# Mutating a nanobody against a DUF739 family protein

The target is a DUF739 family protein from Eubacteriales, possibly a single domain of it: MSYDYRKLCGKIKEKYGTQEKFSKELGLSRTTVNQKLNNKIEFTQEEMTKTVKILDLAVNDIPEYFFCVKSLEN

The starting binder is a nanobody: QVQLVEYGGGSVQAGGYLRLSCVASGSSIRNYWMGWYRQAPGKERELVASIVGPDQTLYADSVKGRFTISRDNAKNTVYLQMNSLKPEDTAVYYCAARDKRSPKLRYWGQGTQVTVSS

Predicted structure:
């Protein structure tokens, strides 16, 4: 399933300026984060929890930032 | 658009079990990320468990290993099995539906009280 990460990417840019700085803070490589944001691999629950923490968001915000489906299967 | 009604709340002693049900009408739960939230007096509503994909669920750390969320699409119903209940689990539990294409859109049930006594 492909997710729309535009809202998450906007928040990353707002707080850290670049995906590279965000990746460092998350403890992942720039390549790994890029793959996740391009739907090549998935974020883990641990990574999503850490992401919302370092972006000053709450666990309640996870669905809005990580689970916005690009298209529905009808 | 979707209407949600929770069932199964009540009072139980610590260590006990409860199963909550959330029956949806007006729309198929297939179109939503279904979840359970809870709110204790004086606290913000917090995520308890959410189904976010075919094989993906999110659980609050405080309930992991004790609570299990599940769904039955044919019955348009979502469940929360609550095992090994603690007094800290005392709250109003709400069923929620988030549109998969616009997850900021949220529909809430009226909530069901769960009270866990020592």
């Amino acid at each position: 399933m492909s997710y729309d990460y535009r809202k998450l990417c906007g928040k990353i840019k707002e707080k850290y300026g670049t995906q590279e700085k965000f990746s460092k803070e998350l403890g992942l490589s720039r390549t790994t984060v890029n793959q996740k944001l391009n739907n090549k691999i998935e974020f883990t629950q641990e990574e999503m929890t850490k992401t919302v923490k370092i972006l000053d968001l709450a666990v309640n915000d996870i669905p809005e930032y990580f689970f916005c489906v690009k298209s529905l299967e009808n | 658009q979707v209407q949600l009604v929770e069932y199964g709340g009540g009072s139980v002693q610590a260590g006990g079990y409860l199963r909550l049900s959330c029956v949806a009408s007006g729309s198929s739960i297939r179109n939503y990320w279904m979840g359970w939230y809870r709110q204790a007096p004086g606290k913000e509503r917090e995520l308890v468990a959410s189904i976010v994909g075919p094989d993906q669920t999110l659980y609050a750390d405080s309930v992991k290993g004790r609570f299990t969320i599940s769904r039955d699409n044919a019955k348009n119903t979502v469940y929360l099995q609550m095992n090994s209940l603690k007094p800290e689990d005392t709250a109003v539990y709400y069923c929620a539906a988030r549109d998969k294409r616009s997850p900021k859109l949220r529909y809430w049930g009226q909530g069901t009280q769960v009270t866990v006594s020592s």

Residues are numbered sequentially along each chain, not by an antibody scheme. All structures and binding outcomes here are computed, and none has been tested experimentally.

The site combines helical target residues, including Gln45, Ile62, Pro63 and Glu64, with a loop running from Phe67 to Leu72. The nanobody meets it with its binding loops, the CDRs. Trp33 in CDR1 and Val52 and Gln56 in CDR2 gather around target Phe67, while CDR3 lies along target Pro63, Glu64 and the loop beyond. Each round mutates the best design so far, called the parent.

## 1. Tyr59 to Phe

With Tyr59 changed to Phe in CDR2, predicted affinity seems about the same as the parent's. The tyrosine only grazes target Gln45, whereas the phenylalanine variant forms a backbone hydrogen bond to it, and binder Leu58 gains contact with target Phe67. The hydroxyl appears dispensable, but removing it brings no clear benefit, so the parent stays.

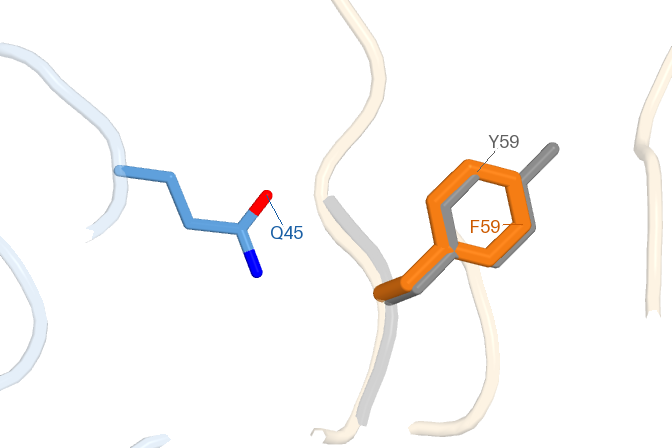
Tyr59 to Phe beside target Gln45, with the old side chain in gray, the new one in orange and the target in blue. Dashes in these pictures mark polar contacts in a single prediction; the text follows the consensus of the predictions, so the two can differ.

## 2. Gln56 to Thr and Arg106 to Tyr

The predicted interface for Gln56 to Thr with Arg106 to Tyr is likely on a par with the parent's. The shorter threonine still touches target Phe67 but loses the hydrogen bond to Glu42. In CDR3, Tyr106 hydrogen-bonds to target Asn60, where arginine had no steady partner. Framework Tyr37 also bonds to Asn60, while binder Leu47 loses its backbone bond there. Gains and losses may cancel, and neither mutation is kept.

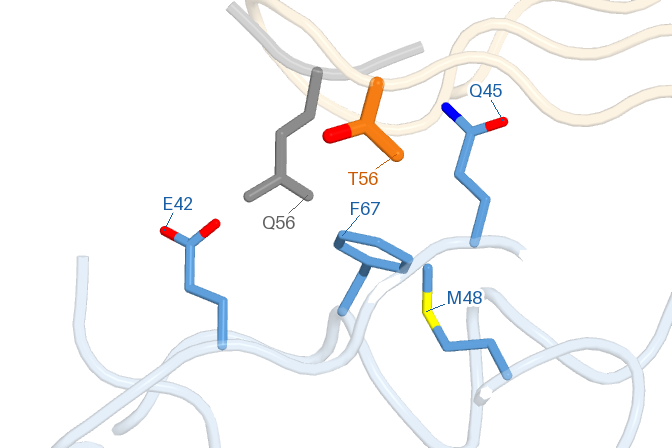
Gln56 to Thr, with target Glu42, Gln45, Met48 and Phe67.

## 3. Trp33 to Tyr and Arg101 to Lys

The variant with Trp33 to Tyr and Arg101 to Lys is predicted to bind less strongly and is dropped. In the parent, Trp33 lies against target Met1, Phe67 and Val69 and hydrogen-bonds to the Phe67 backbone, while Arg101 in CDR3 touches target Leu72. The variant cannot be placed reliably. Tyrosine may fail to reproduce the indole's breadth and bonding geometry, although either mutation could be responsible.

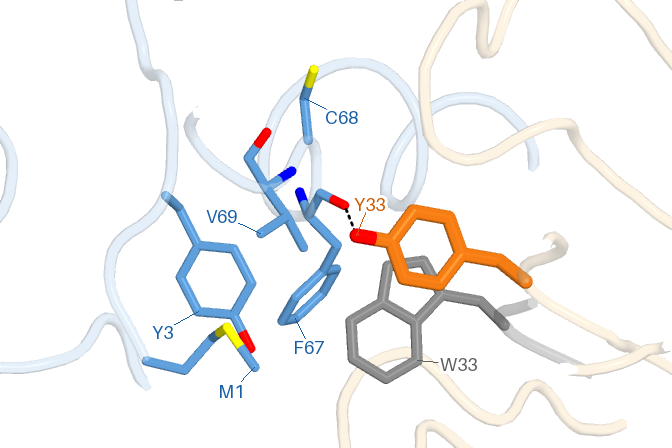
Trp33 to Tyr, with target Met1, Phe67 and Val69.

## 4. Val52 to Tyr and Tyr59 to Ile

Changing Val52 to Tyr and Tyr59 to Ile, both in CDR2, seemingly lowers predicted affinity. The parent's Val52 rests on target Phe67, and its Tyr59 is peripheral. A large ring might crowd the space that valine fills, but with paired mutations and no dependable model, that is conjecture. The parent stands.

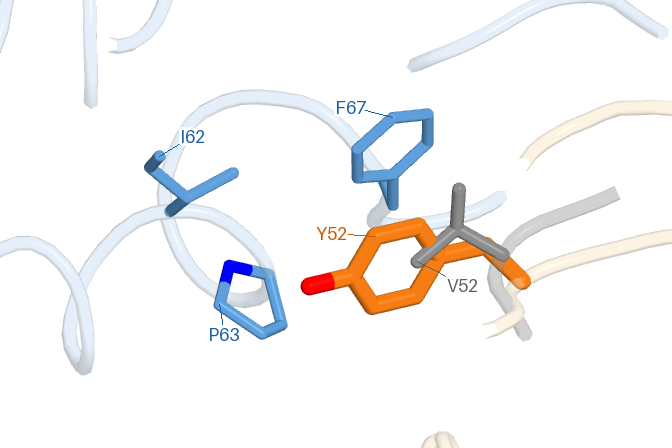
Val52 to Tyr, with target Ile62, Pro63 and Phe67.

## 5. Leu58 to Lys and Lys104 to Glu

Leu58 to Lys with Lys104 to Glu gives a modelled interface that is likely worse than the parent's. Lys104 in CDR3 sits near the like-charged target Lys7, but it also touches target Glu64, so reversing its charge may exchange one repulsion for another. Lys58 brings a charge to where leucine meets target Gln45 and the nonpolar Ile62. The variant's own contacts are uncertain, and it is set aside.

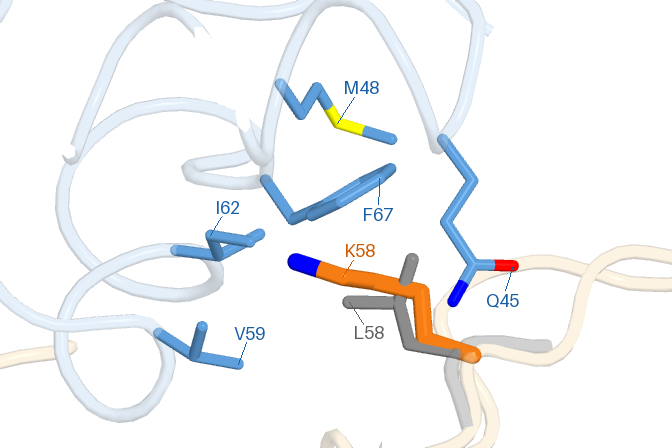
Leu58 to Lys, overlaid on the parent's pose, with target Gln45, Met48 and Ile62.

## 6. Ser50 to Leu and Leu58 to Phe

The variant combining Ser50 to Leu and Leu58 to Phe in CDR2 is expected to bind far more strongly. Ser50 has no lasting contact, whereas Leu50 reaches target Val59 and Pro63. Phe58 keeps leucine's contacts with target Gln45 and Ile62 and adds Met48, Val59 and Phe67.

The nanobody shifts, bringing its Trp33 against target Pro63, Glu64 and Cys68 and giving up hydrogen bonds made by its Trp33, Leu47 and Gln56. Burying more nonpolar surface plausibly outweighs those losses, though this round cannot divide the credit. Both mutations enter the new parent.

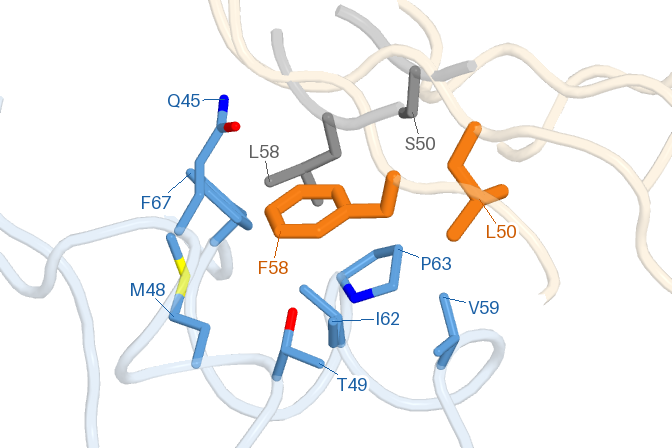
Ser50 to Leu and Leu58 to Phe, with target Met48, Val59, Ile62, Pro63 and Phe67.

## 7. Asp55 to Thr and Phe58 to Ser

With Asp55 to Thr and Phe58 to Ser, predicted affinity appears far lower than the parent's. Asp55 in CDR2 merely brushes target Gln45, while Phe58 covers the nonpolar patch around target Met48 and Ile62. No reliable pose emerges, but replacing that ring with a small polar group is the likelier cause. Neither change is kept.

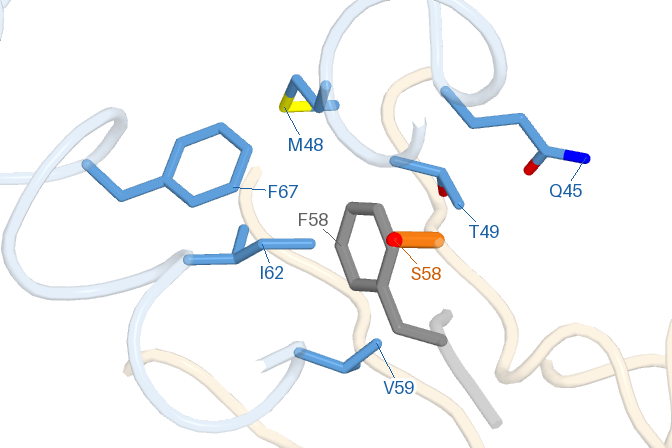
Phe58 to Ser, with target Gln45, Met48, Val59, Ile62 and Phe67.

## 8. Thr57 to Ile and Arg98 to Gln

The computed interface for Thr57 to Ile with Arg98 to Gln is likely much worse, so the parent remains. Thr57 in CDR2 hardly reaches target Gln45, but Arg98 in CDR3 now forms a salt bridge with target Glu64. Neutral glutamine cannot preserve that charge pairing and may offer nothing in exchange. Without a trustworthy pose, the cause stays open.

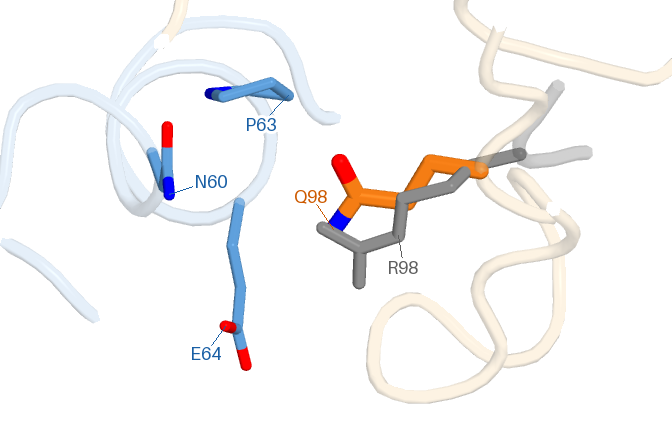
Arg98 to Gln, with target Asn60, Pro63 and Glu64.

## 9. Phe58 to Trp

The Phe58 to Trp variant is predicted to bind far less strongly and is discarded. Its placement is uncertain, but this lone mutation shows that being aromatic is not enough. The larger indole probably fits poorly where the phenyl ring nestles among target Met48, Val59 and Ile62.

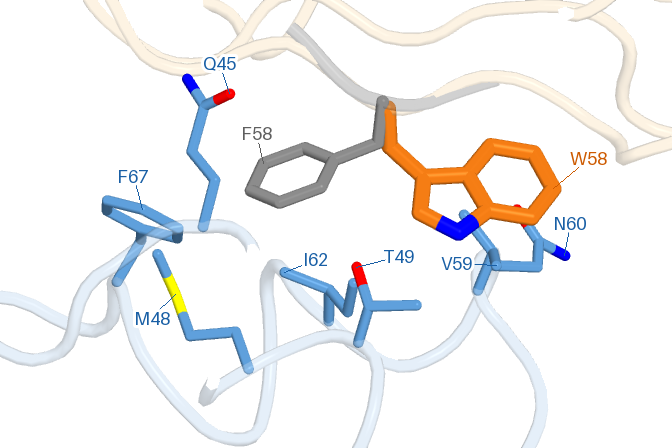
Phe58 to Trp, overlaid on the parent's pose, with target Met48, Val59, Ile62 and Phe67.

## 10. Val52 to Leu and Tyr59 to Leu

Val52 to Leu with Tyr59 to Leu seems to reduce predicted affinity sharply, and the parent is retained. Val52 sits against target Pro63 and Phe67, while binder Tyr59 skims target Val59. The variant has no dependable pose. As in round 4, position 52 may lack room for a larger residue, but both rounds also remove the ring at binder position 59.

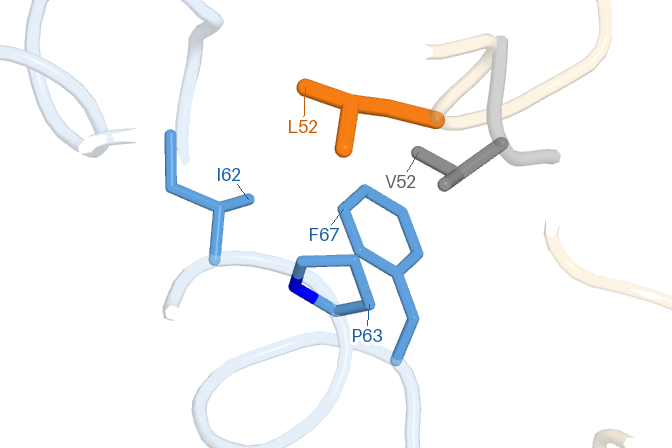
Val52 to Leu, overlaid on the parent's pose, with target Ile62, Pro63 and Phe67.

## 11. Phe58 to Ile

For Phe58 to Ile, the modelled interface is likely far worse than the parent's. Isoleucine still touches target Gln45 and Ile62 but no longer Met48, Val59 or Phe67, and binder Leu50 also loses target Val59. A restored hydrogen bond from binder Gln56 to target Glu42 does not compensate. The patch seems to need the reach of a flat ring as well as hydrophobicity, so Phe58 stays.

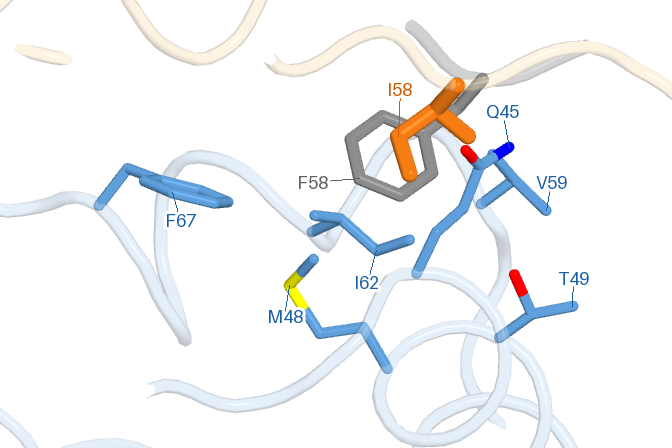
Phe58 to Ile, with target Gln45, Met48, Val59, Ile62 and Phe67.

## 12. Gln56 to Leu and Arg98 to Asn

The variant with Gln56 to Leu and Arg98 to Asn is expected to bind much less strongly and is not kept. It alters a contact with target Phe67 and removes the salt bridge to target Glu64, and its new contacts cannot be established. As in round 8, a neutral amide replaces the arginine, but a second mutation again clouds the interpretation.

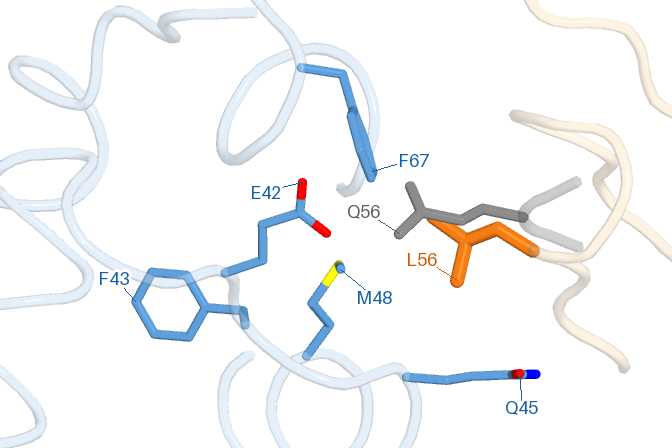
Gln56 to Leu, with target Glu42, Phe43 and Phe67.

## 13. Arg98 to Leu

With Arg98 to Leu alone, predicted affinity appears far higher than the parent's. The salt bridge to target Glu64 disappears, and leucine settles against target Pro63. The pose shifts again: binder Trp33 leaves target Pro63, Glu64 and Cys68, recovering its contact with Val69 and its hydrogen bond to the Phe67 backbone. Framework Arg45 gains a backbone hydrogen bond to target Asn60.

Losing the salt bridge is therefore not enough to explain rounds 8 and 12. A nonpolar side chain probably suits the proline ring better than a charge or an amide does. Leu98 joins Leu50 and Phe58 in the new parent.

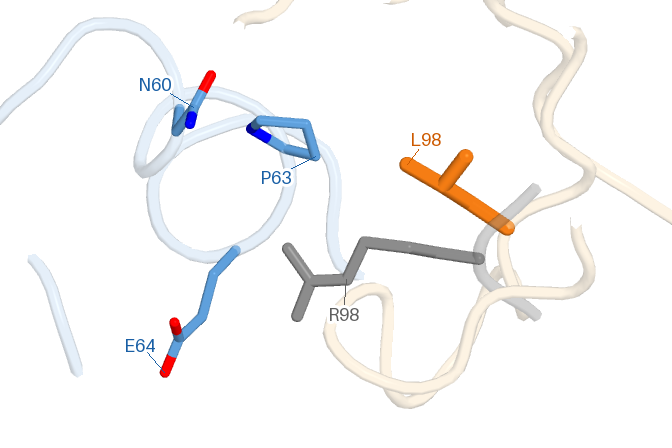
Arg98 to Leu, with target Asn60, Pro63 and Glu64.

## 14. Phe58 to Ala and Tyr59 to Phe

The predicted interface for Phe58 to Ala with Tyr59 to Phe is likely worse, leaving the parent unchanged. Alanine keeps target Ile62 but loses Gln45, Met48 and Val59. Binder Phe59 leans on target Gln45 in place of a backbone hydrogen bond, and binder Asp61 gains a salt bridge with target Lys53. Since Tyr59 to Phe is roughly neutral in round 1, albeit in another parent, suspicion falls on the alanine.

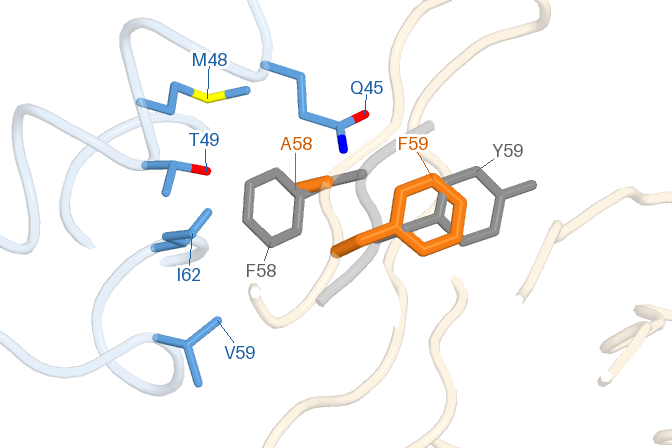
Phe58 to Ala and Tyr59 to Phe, with target Gln45, Met48, Val59 and Ile62.

## 15. Trp33 to Leu and Phe58 to Ser

The variant with Trp33 to Leu and Phe58 to Ser is predicted to bind far less strongly and is dropped. Leu33 touches target Phe67 but loses Val69, and its side chain has no donor for the bond to the target backbone. Ser58 hydrogen-bonds to target Gln45 and touches Phe67, yet gives up Met48, Val59 and Ile62. Both lost rings may contribute.

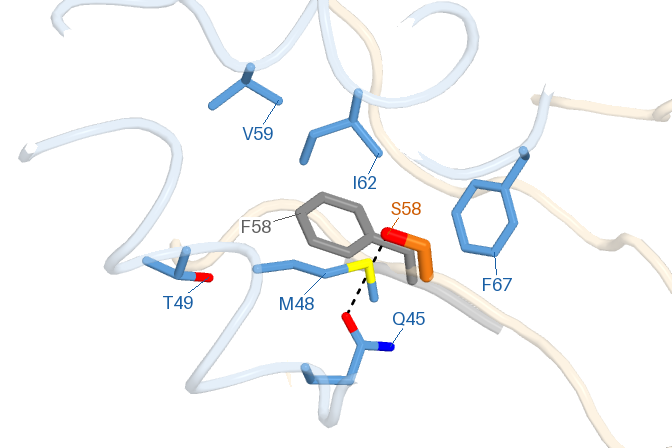
Phe58 to Ser, with target Gln45, Met48, Val59, Ile62 and Phe67.

## 16. Leu98 to Phe

Leu98 to Phe seemingly lowers predicted affinity. The ring meets target Pro63, as leucine does, without finding a new partner, while framework Leu47 loses its own contact with that proline. The extra bulk may disturb the neighboring packing. Leu98 is retained.

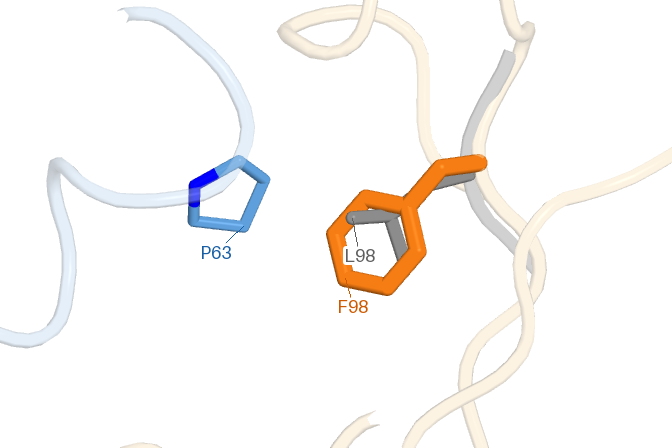
Leu98 to Phe, with target Pro63.

## 17. Pro103 to Lys

For Pro103 to Lys in CDR3, the computed interface is likely much worse than the parent's. Proline fits against target Pro63, Glu64 and Cys68. Lysine keeps only Glu64, forming no salt bridge, and binder Lys104 loses its contact with that glutamate. Proline probably supplies both a compact surface and loop rigidity, and it stays.

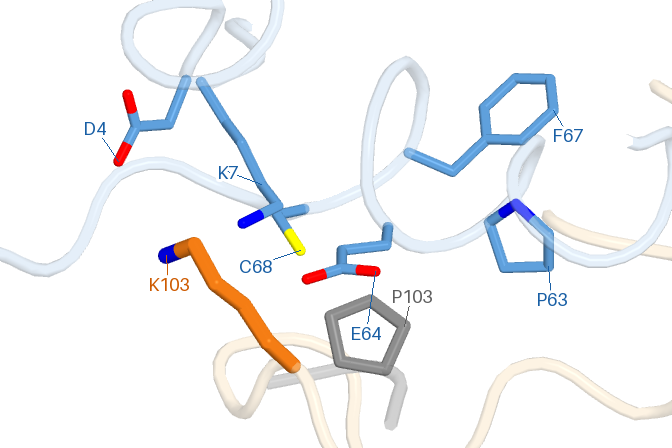
Pro103 to Lys, with target Lys7, Pro63, Glu64 and Cys68.

## 18. Phe58 to Ile and Arg101 to Asn

The variant with Phe58 to Ile and Arg101 to Asn is expected to bind less strongly and is not adopted. Asn101 hydrogen-bonds to the backbone of target Val69, where arginine only skims the loop. However, Ile58 retains just target Gln45, and binder Leu47 and Leu50 lose target Pro63 and Phe67, respectively. In line with round 11, the lost packing probably outweighs the new bond.

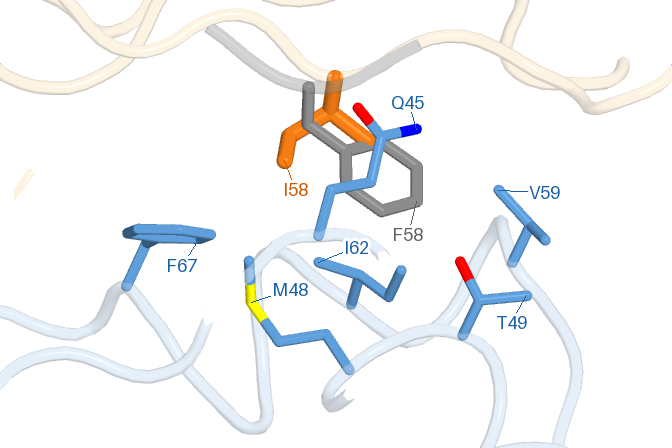
Phe58 to Ile, with target Gln45, Met48, Val59, Ile62 and Phe67.

## What this target wants from a binder

The best design comes from round 13 and carries Ser50 to Leu, Leu58 to Phe and Arg98 to Leu. Its interface is modelled with confidence, and it is predicted to bind far better than the starting nanobody.

Its sequence is: QVQLVEYGGGSVQAGGYLRLSCVASGSSIRNYWMGWYRQAPGKERELVALIVGPDQTFYADSVKGRFTISRDNAKNTVYLQMNSLKPEDTAVYYCAALDKRSPKLRYWGQGTQVTVSS

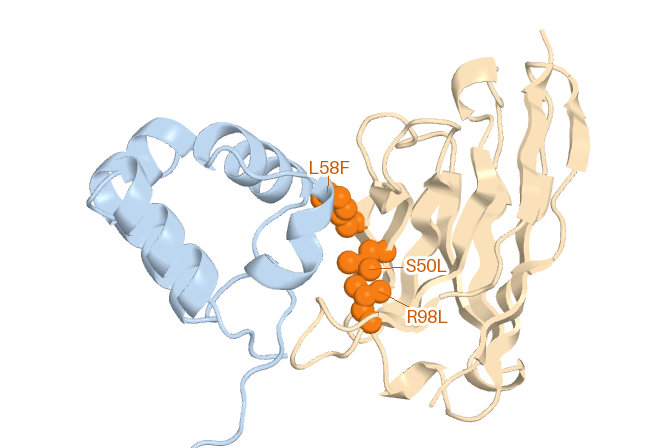
The final complex, with the target in pale blue, the binder in pale orange and side chains that differ from the start as orange spheres.

The predictions favor closely fitted nonpolar side chains. Binder position 58 does best with phenylalanine against target Gln45, Met48, Val59 and Ile62. Position 98 does best with leucine against target Pro63, and position 103 prefers proline to lysine. Binder Leu50, Val52 and Trp33 surround target Phe67, with the tryptophan also bonding to its backbone. They look worth preserving, although none is tested alone.

Backbone hydrogen bonds complete the modelled interface, linking binder Arg45 and Leu47 to target Asn60, binder Tyr59 to target Gln45, and binder Lys100 to target Val69. Framework Lys64 adds a salt bridge to target Glu46.

The predictions argue against shrinking or enlarging Phe58, adding bulk at position 98, or trading nonpolar packing for an extra hydrogen bond or salt bridge.